# Interface replacements in a nanobody against ribosomal protein uL22

The target is large ribosomal subunit protein uL22 from Planctomycetota.

Target sequence: MEYKSSYKYARISPRKARYVIDLVRGKSVNDALRILRLTHKRASYMVDKVIRAAVAAANENIDVDVESLYVKQALVDAGPTRKWQRPRPRGMSARILKRTSHISITLSEKTKNVDNQNR

Starting nanobody, numbered sequentially along the chain: QVQLVESGGGLVQPGGSLRLSCAASGFTFSEYLMIWVRQAPGKGPEWIAYIYKRKAFYRDDSTKGRFTISRDNAKNTLYLQMTSLKPEDTALYYCARQDIYKASEEYRGPGTQVTVSS

Co-folded model of the target and the binder:
Amino acid sequence: MEYKSSYKYARISPRKARYVIDLVRGKSVNDALRILRLTHKRASYMVDKVIRAAVAAANENIDVDVESLYVKQALVDAGPTRKWQRPRPRGMSARILKRTSHISITLSEKTKNVDNQNR
Amino acid sequence: QVQLVESGGGLVQPGGSLRLSCAASGFTFSEYLMIWVRQAPGKGPEWIAYIYKRKAFYRDDSTKGRFTISRDNAKNTLYLQMTSLKPEDTALYYCARQDIYKASEEYRGPGTQVTVSS
């Protein structure tokens, strides 16, 4: 069973967001949260929020053990890029690009031993 | 309208205790993820604990040993029981409601100040 949450239009570049997301991909939820606590980046707070939301989604209808959850999929997509000009002294302007990201996390339960043993 | 109002903060000596409350209105309280967050001057926000339905999660063991999150769905109120307070616990404490599917959607209260000093 998969449990998902996302952070759309995050005000952070995809490169910076991917740095953090790569640290947690494939980790258990507990390990991922520990890594994020030690990673003092703005994207760490965003990814932390997404993981916490996905854990809550896992417990919406069925009480799922957090120790059985891991980050199965973690994606960063580029969002809209904003362009604006910074006021400058006479006759000059500077263009500023403000990149955004869409962060998506999918949690899954670790494989349970439910196979039919009479095969 | 979603409203969150914190109370129970104040000045306390080291080793003391406080119980923070967060009164919620404008939504079905029992169905949401609720969070306690603190922010010391000049620092970023730091979540302490969150609770969804009946399951509580803590950021580290020292917080779990001194701080306890709970909720009373009949009173639409979130609690943080704090014991063995230290000067480094001095911060603005606020509660937040987070959407479980859209993590960017979060509502916060104005917070209650906790100051731990002699």

All structures and changes in binding described here are computed predictions, not laboratory measurements.

## CDR3 and the edge of CDR2

Step 1. Once Gln98→Arg/Ser104→Asp is in the nanobody's CDR3, predicted affinity is far lower. Gln98 originally hydrogen-bonds to Arg52 and the Lys49 backbone on a target helix, while Ser104 rests against target Tyr7. The variant has no reliable pose. Arginine may be unwelcome beside two positive side chains, but the paired replacements cannot be separated.

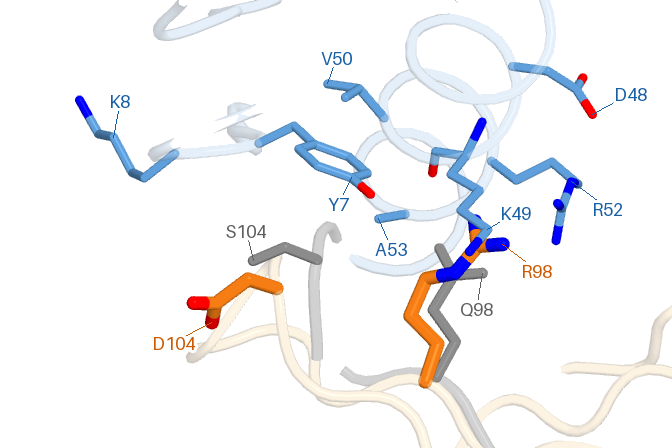
Gln98→Arg/Ser104→Asp on the earlier pose near target Tyr7, Lys49 and Arg52, with old side chains gray, new ones orange and target residues blue. The close-ups each come from a single predicted structure, whose polar contacts are dashed; the text goes by what most predictions agree on, which may be fewer bonds.

Step 2. Ala103→Asp/Ser104→Leu greatly weakens predicted affinity. Ala103 pairs its backbone with target Ser6 and fits its methyl group against target Tyr7, Lys49 and Val50. Burying a carboxylate there is probably costly, although no dependable pose remains to confirm it.

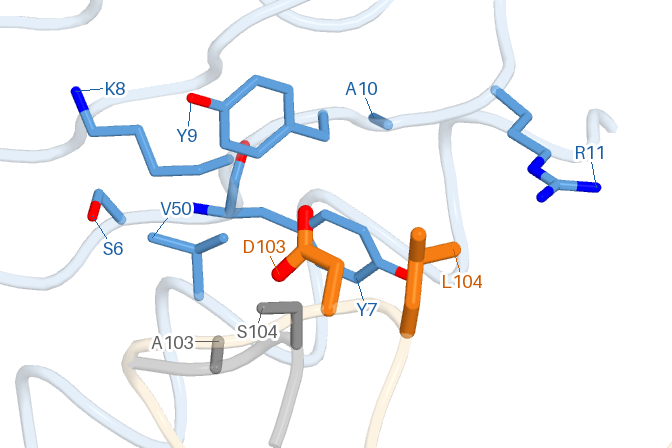
Ala103→Asp/Ser104→Leu on the earlier pose, near target Ser6, Tyr7 and Val50.

Step 3. Swapping in Lys55→Ser/Ile100→Asn is expected to leave a much weaker binder. Lys55 in CDR2 forms a salt bridge with target Asp63, which serine cannot reproduce. Ile100 bonds to target Ser5 through its backbone, so its side chain's role is less clear. The variant's placement is uncertain.

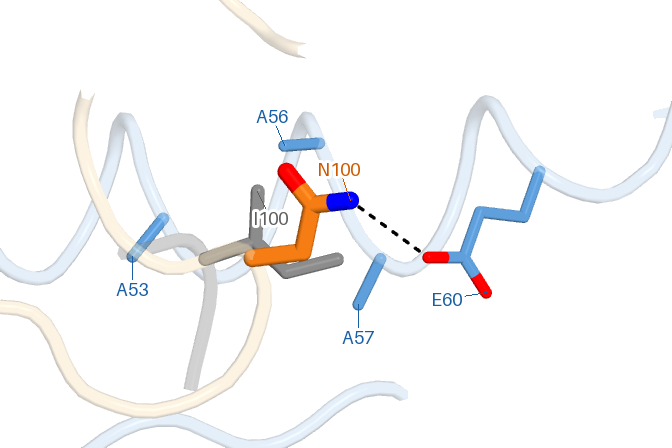
Ile100→Asn beside target Ala53, Ala56, Ala57 and Glu60.

Step 4. On the computed evidence, Asp99→Ala is a large loss for binding. Asp99 only grazes target Ala53, so contacts do not explain why the complex becomes uncertain. The aspartate may help hold CDR3 in shape. The starting sequence remains the working design.

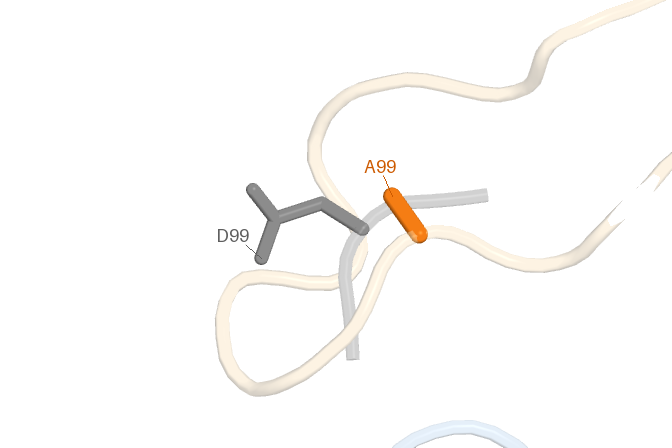
Asp99→Ala, with no target residue close enough to draw.

## CDR1 and the contacts along the target strand

Step 5. With Ile35→Gln/Lys102→Arg in the sequence, predicted affinity is higher, and both replacements enter the working design. In CDR1, Ile35 scarcely reaches target Arg52, whereas the glutamine amide hydrogen-bonds to it, and Gln98 gives up its own bond to that residue. Arg102, like the lysine, only brushes target Ser5 and Ser6, but nearby Ser104 gains a bond to the target Lys8 backbone. Either replacement could account for the gain.

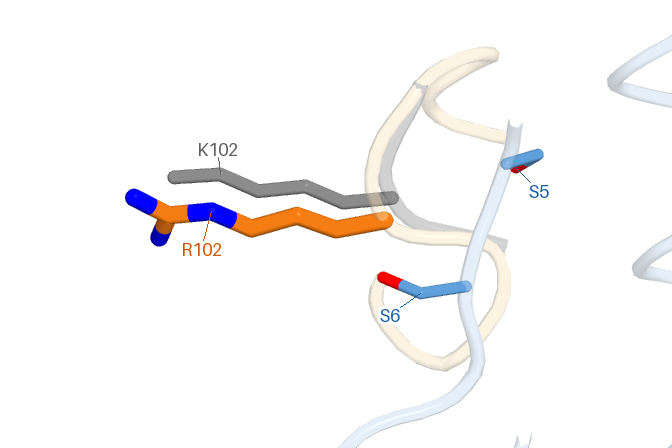
Lys102→Arg beside target Ser5 and Ser6.

Step 6. Gln98→Arg/Ala103→Arg sharply weakens modelled affinity. Both original residues touch and hydrogen-bond to target Lys49. Two arginines around that lysine plausibly bring repulsion and crowding, and no convincing pose emerges.

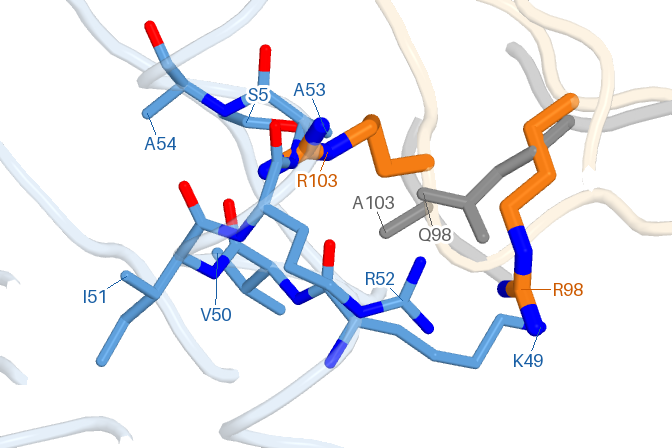
Gln98→Arg/Ala103→Arg on the earlier pose, near target Lys49, Val50 and Arg52.

Step 7. Introducing Arg59→Trp/Ala103→His is predicted to make a far weaker binder. Arg59 in CDR2 lies against target Arg37, and Ala103 against target Lys49 and Val50. A rigid indole may fit the first site poorly, or a polar ring the second, but without a trustworthy pose the cause stays open.

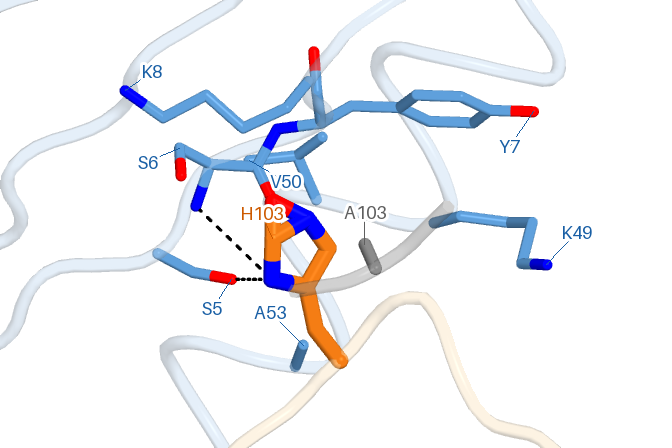
Ala103→His among target Tyr7, Lys49 and Val50.

Step 8. By prediction, Asp99→Ile/Tyr101→Thr is a severe loss for binding. Tyr101 bonds through its backbone to target Ser5 and Ser6, and also reaches target Glu60, probably too far for threonine. The variant has no settled pose, though step 4 suggests that losing Asp99 could suffice.

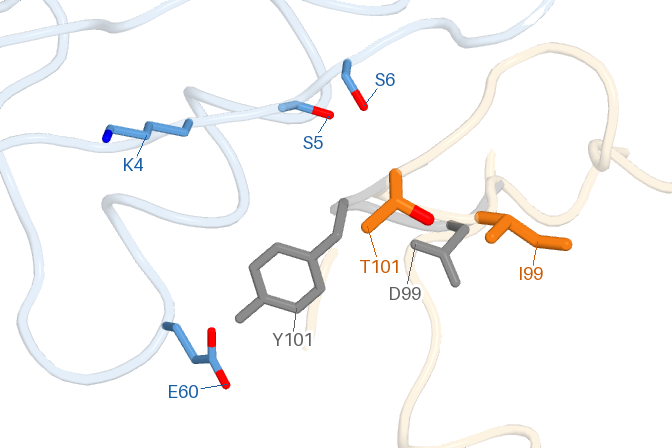
Asp99→Ile/Tyr101→Thr on the earlier pose, near target Ser5, Ser6 and Glu60.

## The helix face and the neighbouring strand

Step 9. Once Tyr52→Leu is in CDR2, predicted affinity is lower. Leucine meets the same target residues as tyrosine, Ala56 and Glu60, so the contacts offer no direct explanation. A flat ring may cover this part of the helix better than a branched chain does.

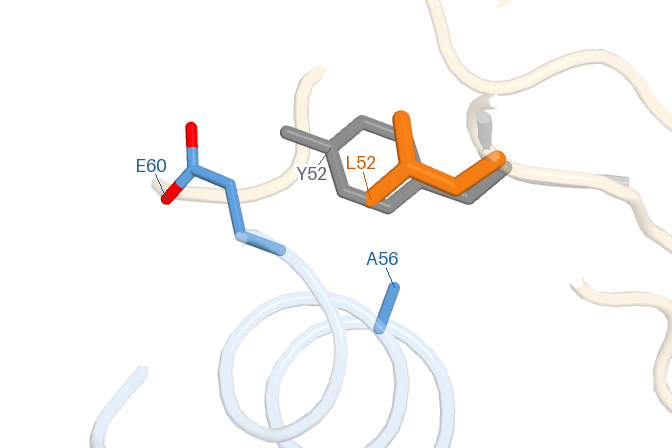
Tyr52→Leu against target Ala56 and Glu60.

Step 10. Ala103→Lys/Ser104→Asp greatly reduces computed affinity. In the working design, Ser104 touches target Tyr7 and bonds to the target Lys8 backbone; the variant cannot be placed reliably. Charges of both signs at position 103 have now accompanied large losses, which suggests that the site beside target Val50 prefers a nonpolar group.

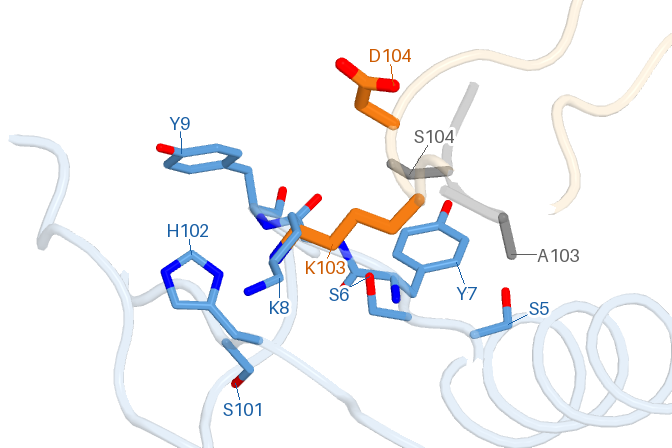
Ala103→Lys/Ser104→Asp on the earlier pose, along target Ser6, Tyr7 and Lys8.

Step 11. Swapping in Arg59→Lys/Ser104→Ala is expected to leave a weaker binder. Lys59 makes a backbone hydrogen bond to target Arg37 in place of arginine's packing. Ala104 still touches target Tyr7 but loses the bond to the target Lys8 backbone, and Tyr101 loses one bond to target Ser6. A looser hold on the strand may contribute. The working design is still that of step 5.

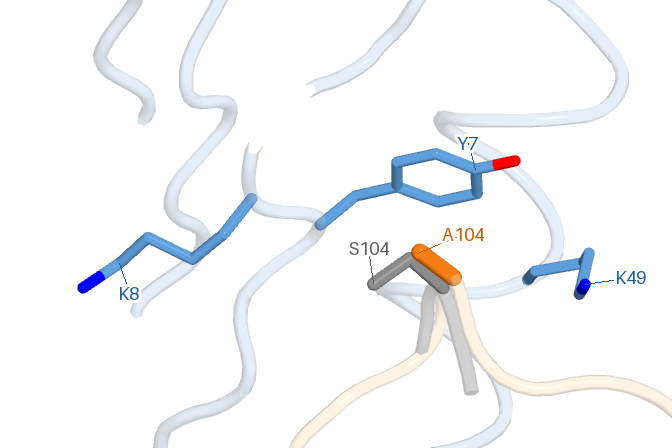
Ser104→Ala near target Tyr7, Lys8 and Lys49.

Step 12. As modelled, Tyr50→Gln/Phe57→Met is a gain for binding, and both CDR2 replacements are carried forward. Gln50 keeps tyrosine's packing against target Arg52 and its bond to that residue's backbone, and adds one to the side chain. Phe57 touches target Val55 and Val66, whereas the flexible methionine lies against target Leu33, Arg52 and Val55.

Elsewhere, the nanobody's own Leu33 meets target Ala56, and Lys55 bonds to the target Val64 backbone. Bonds from Trp47 to target Asp48 and from Ser104 to target Lys8 disappear. A closer fit around target Arg52 may outweigh them, but neither replacement is tested alone.

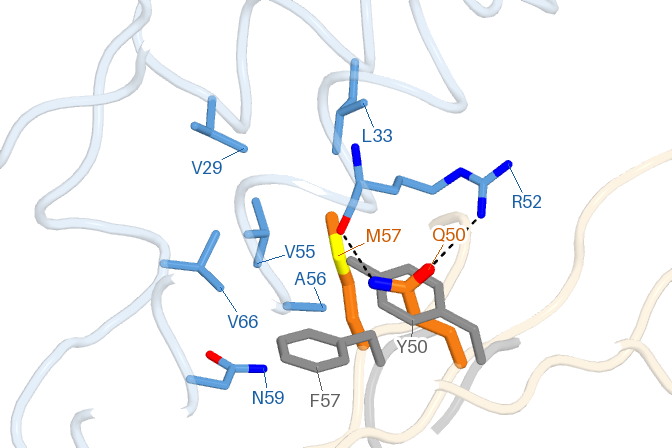
Tyr50→Gln/Phe57→Met near target Leu33, Arg52, Val55 and Val66.

## CDR3 between strand and helix

Step 13. With Tyr101→Glu/Ala103→Phe in place, predicted affinity is lower. Glu101 makes no lasting contact, both positions lose their backbone pairing with target Ser6, and Gln98 releases the target Lys49 backbone. Phe103 does fit against target Tyr7, Lys49, Val50 and Ala53, so bulk alone need not abolish the pose. New contacts, including a salt bridge from nanobody Asp60 to target Arg37, apparently fail to repay the lost pairing.

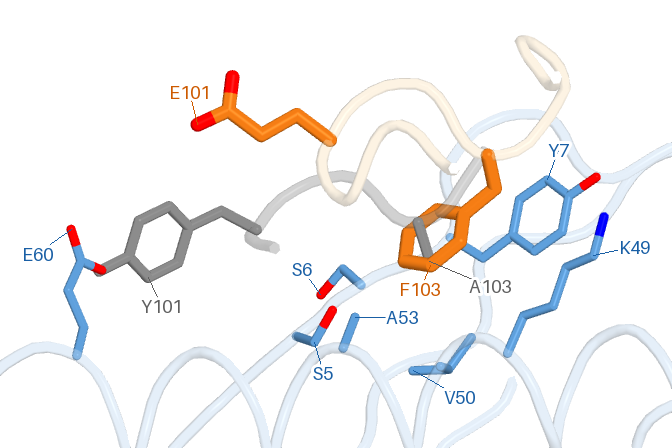
Tyr101→Glu/Ala103→Phe near target Ser6, Tyr7, Val50 and Glu60.

Step 14. Ser104→Asp improves predicted affinity and joins the working design. Aspartate keeps the contact with target Tyr7, lies against target Lys8 and restores the bond to its backbone. Arg102 now also meets that lysine, while Met57 leaves target Leu33 and Tyr101 loses its bond to target Ser5.

A negative charge plausibly suits the nearby lysine, although no salt bridge is modelled. This result points to the partner replacements as the trouble in steps 1 and 10, with the caution that the surrounding sequence has since changed.

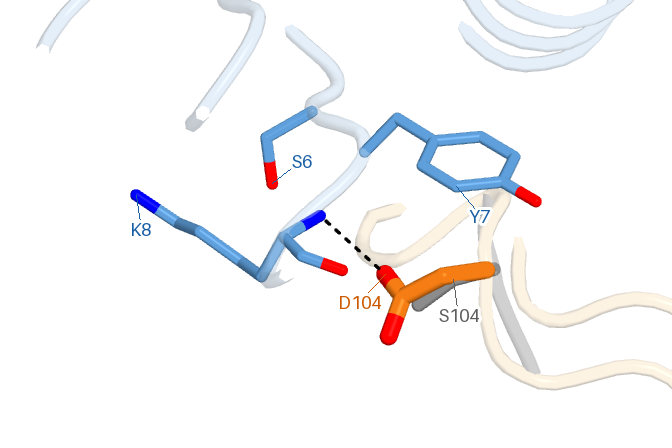
Ser104→Asp beside target Ser6, Tyr7 and Lys8.

Step 15. Introducing Gln50→Tyr/Gln98→Arg is predicted to give a much weaker binder. It removes the amides that bond to target Arg52 and the target Lys49 backbone, and no reliable pose remains. Since earlier designs accommodate Tyr50, Arg98 is the likelier cause.

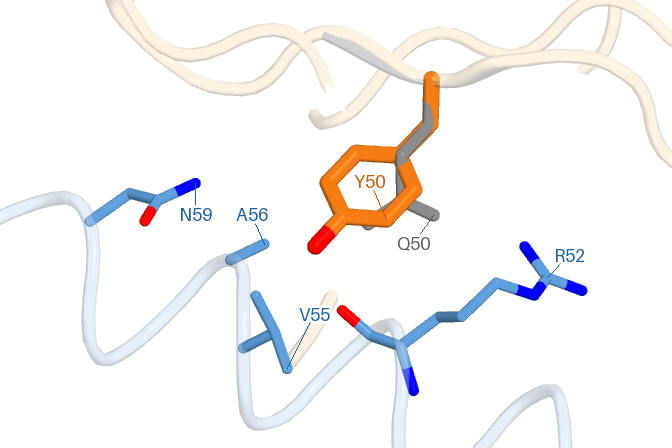
Gln50→Tyr on the earlier pose, near target Arg52, Val55 and Ala56.

Step 16. On the computed evidence, Gln98→Arg/Arg102→Asp is a large loss for binding. Beforehand, Gln98 bonds to the target Lys49 backbone and Arg102 rests on target Lys8; afterwards, the arrangement is uncertain. Every variant containing Arg98 fares this way, though Asp102 may also contribute.

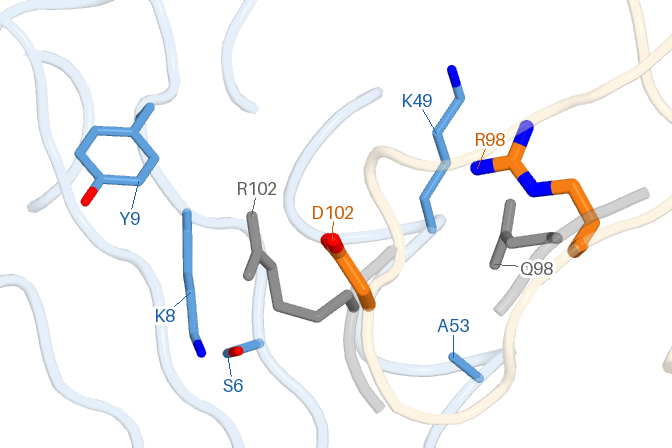
Gln98→Arg/Arg102→Asp near target Ser6, Lys8, Lys49 and Ala53.

## The whole interface

The working design from step 14 ranks highest, with predicted binding far better than that of the start. It carries Ile35→Gln/Tyr50→Gln/Phe57→Met/Lys102→Arg/Ser104→Asp, and its interface is modelled with confidence.

Final sequence: QVQLVESGGGLVQPGGSLRLSCAASGFTFSEYLMQWVRQAPGKGPEWIAQIYKRKAMYRDDSTKGRFTISRDNAKNTLYLQMTSLKPEDTALYYCARQDIYRADEEYRGPGTQVTVSS

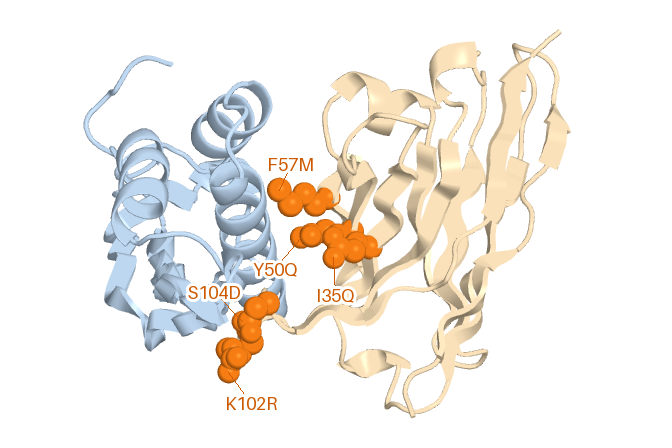
The final complex, with the target pale blue, the nanobody pale orange and side chains that differ from the start as orange spheres.

On the helix, the predictions favor surrounding target Arg52 with neutral hydrogen-bonding groups, Gln35 and Gln50, and with packing from Trp47 and Met57. Aromatic Tyr52 covers target Ala56 and Glu60, while the long Lys55 reaches the backbone of the following target loop. Gln98 and the acidic Glu106 hold target Lys49.

Along the strand, they favor backbone pairing of Tyr101 and Ala103 with target Ser6, a small nonpolar side chain at 103, and aspartate at 104 beside target Lys8. They also favor keeping Asp99 despite its minimal contact. They disfavor leucine at 52 and, on the evidence of paired replacements only, arginine at 98, charged or polar residues at 103, and changes that disturb the strand pairing.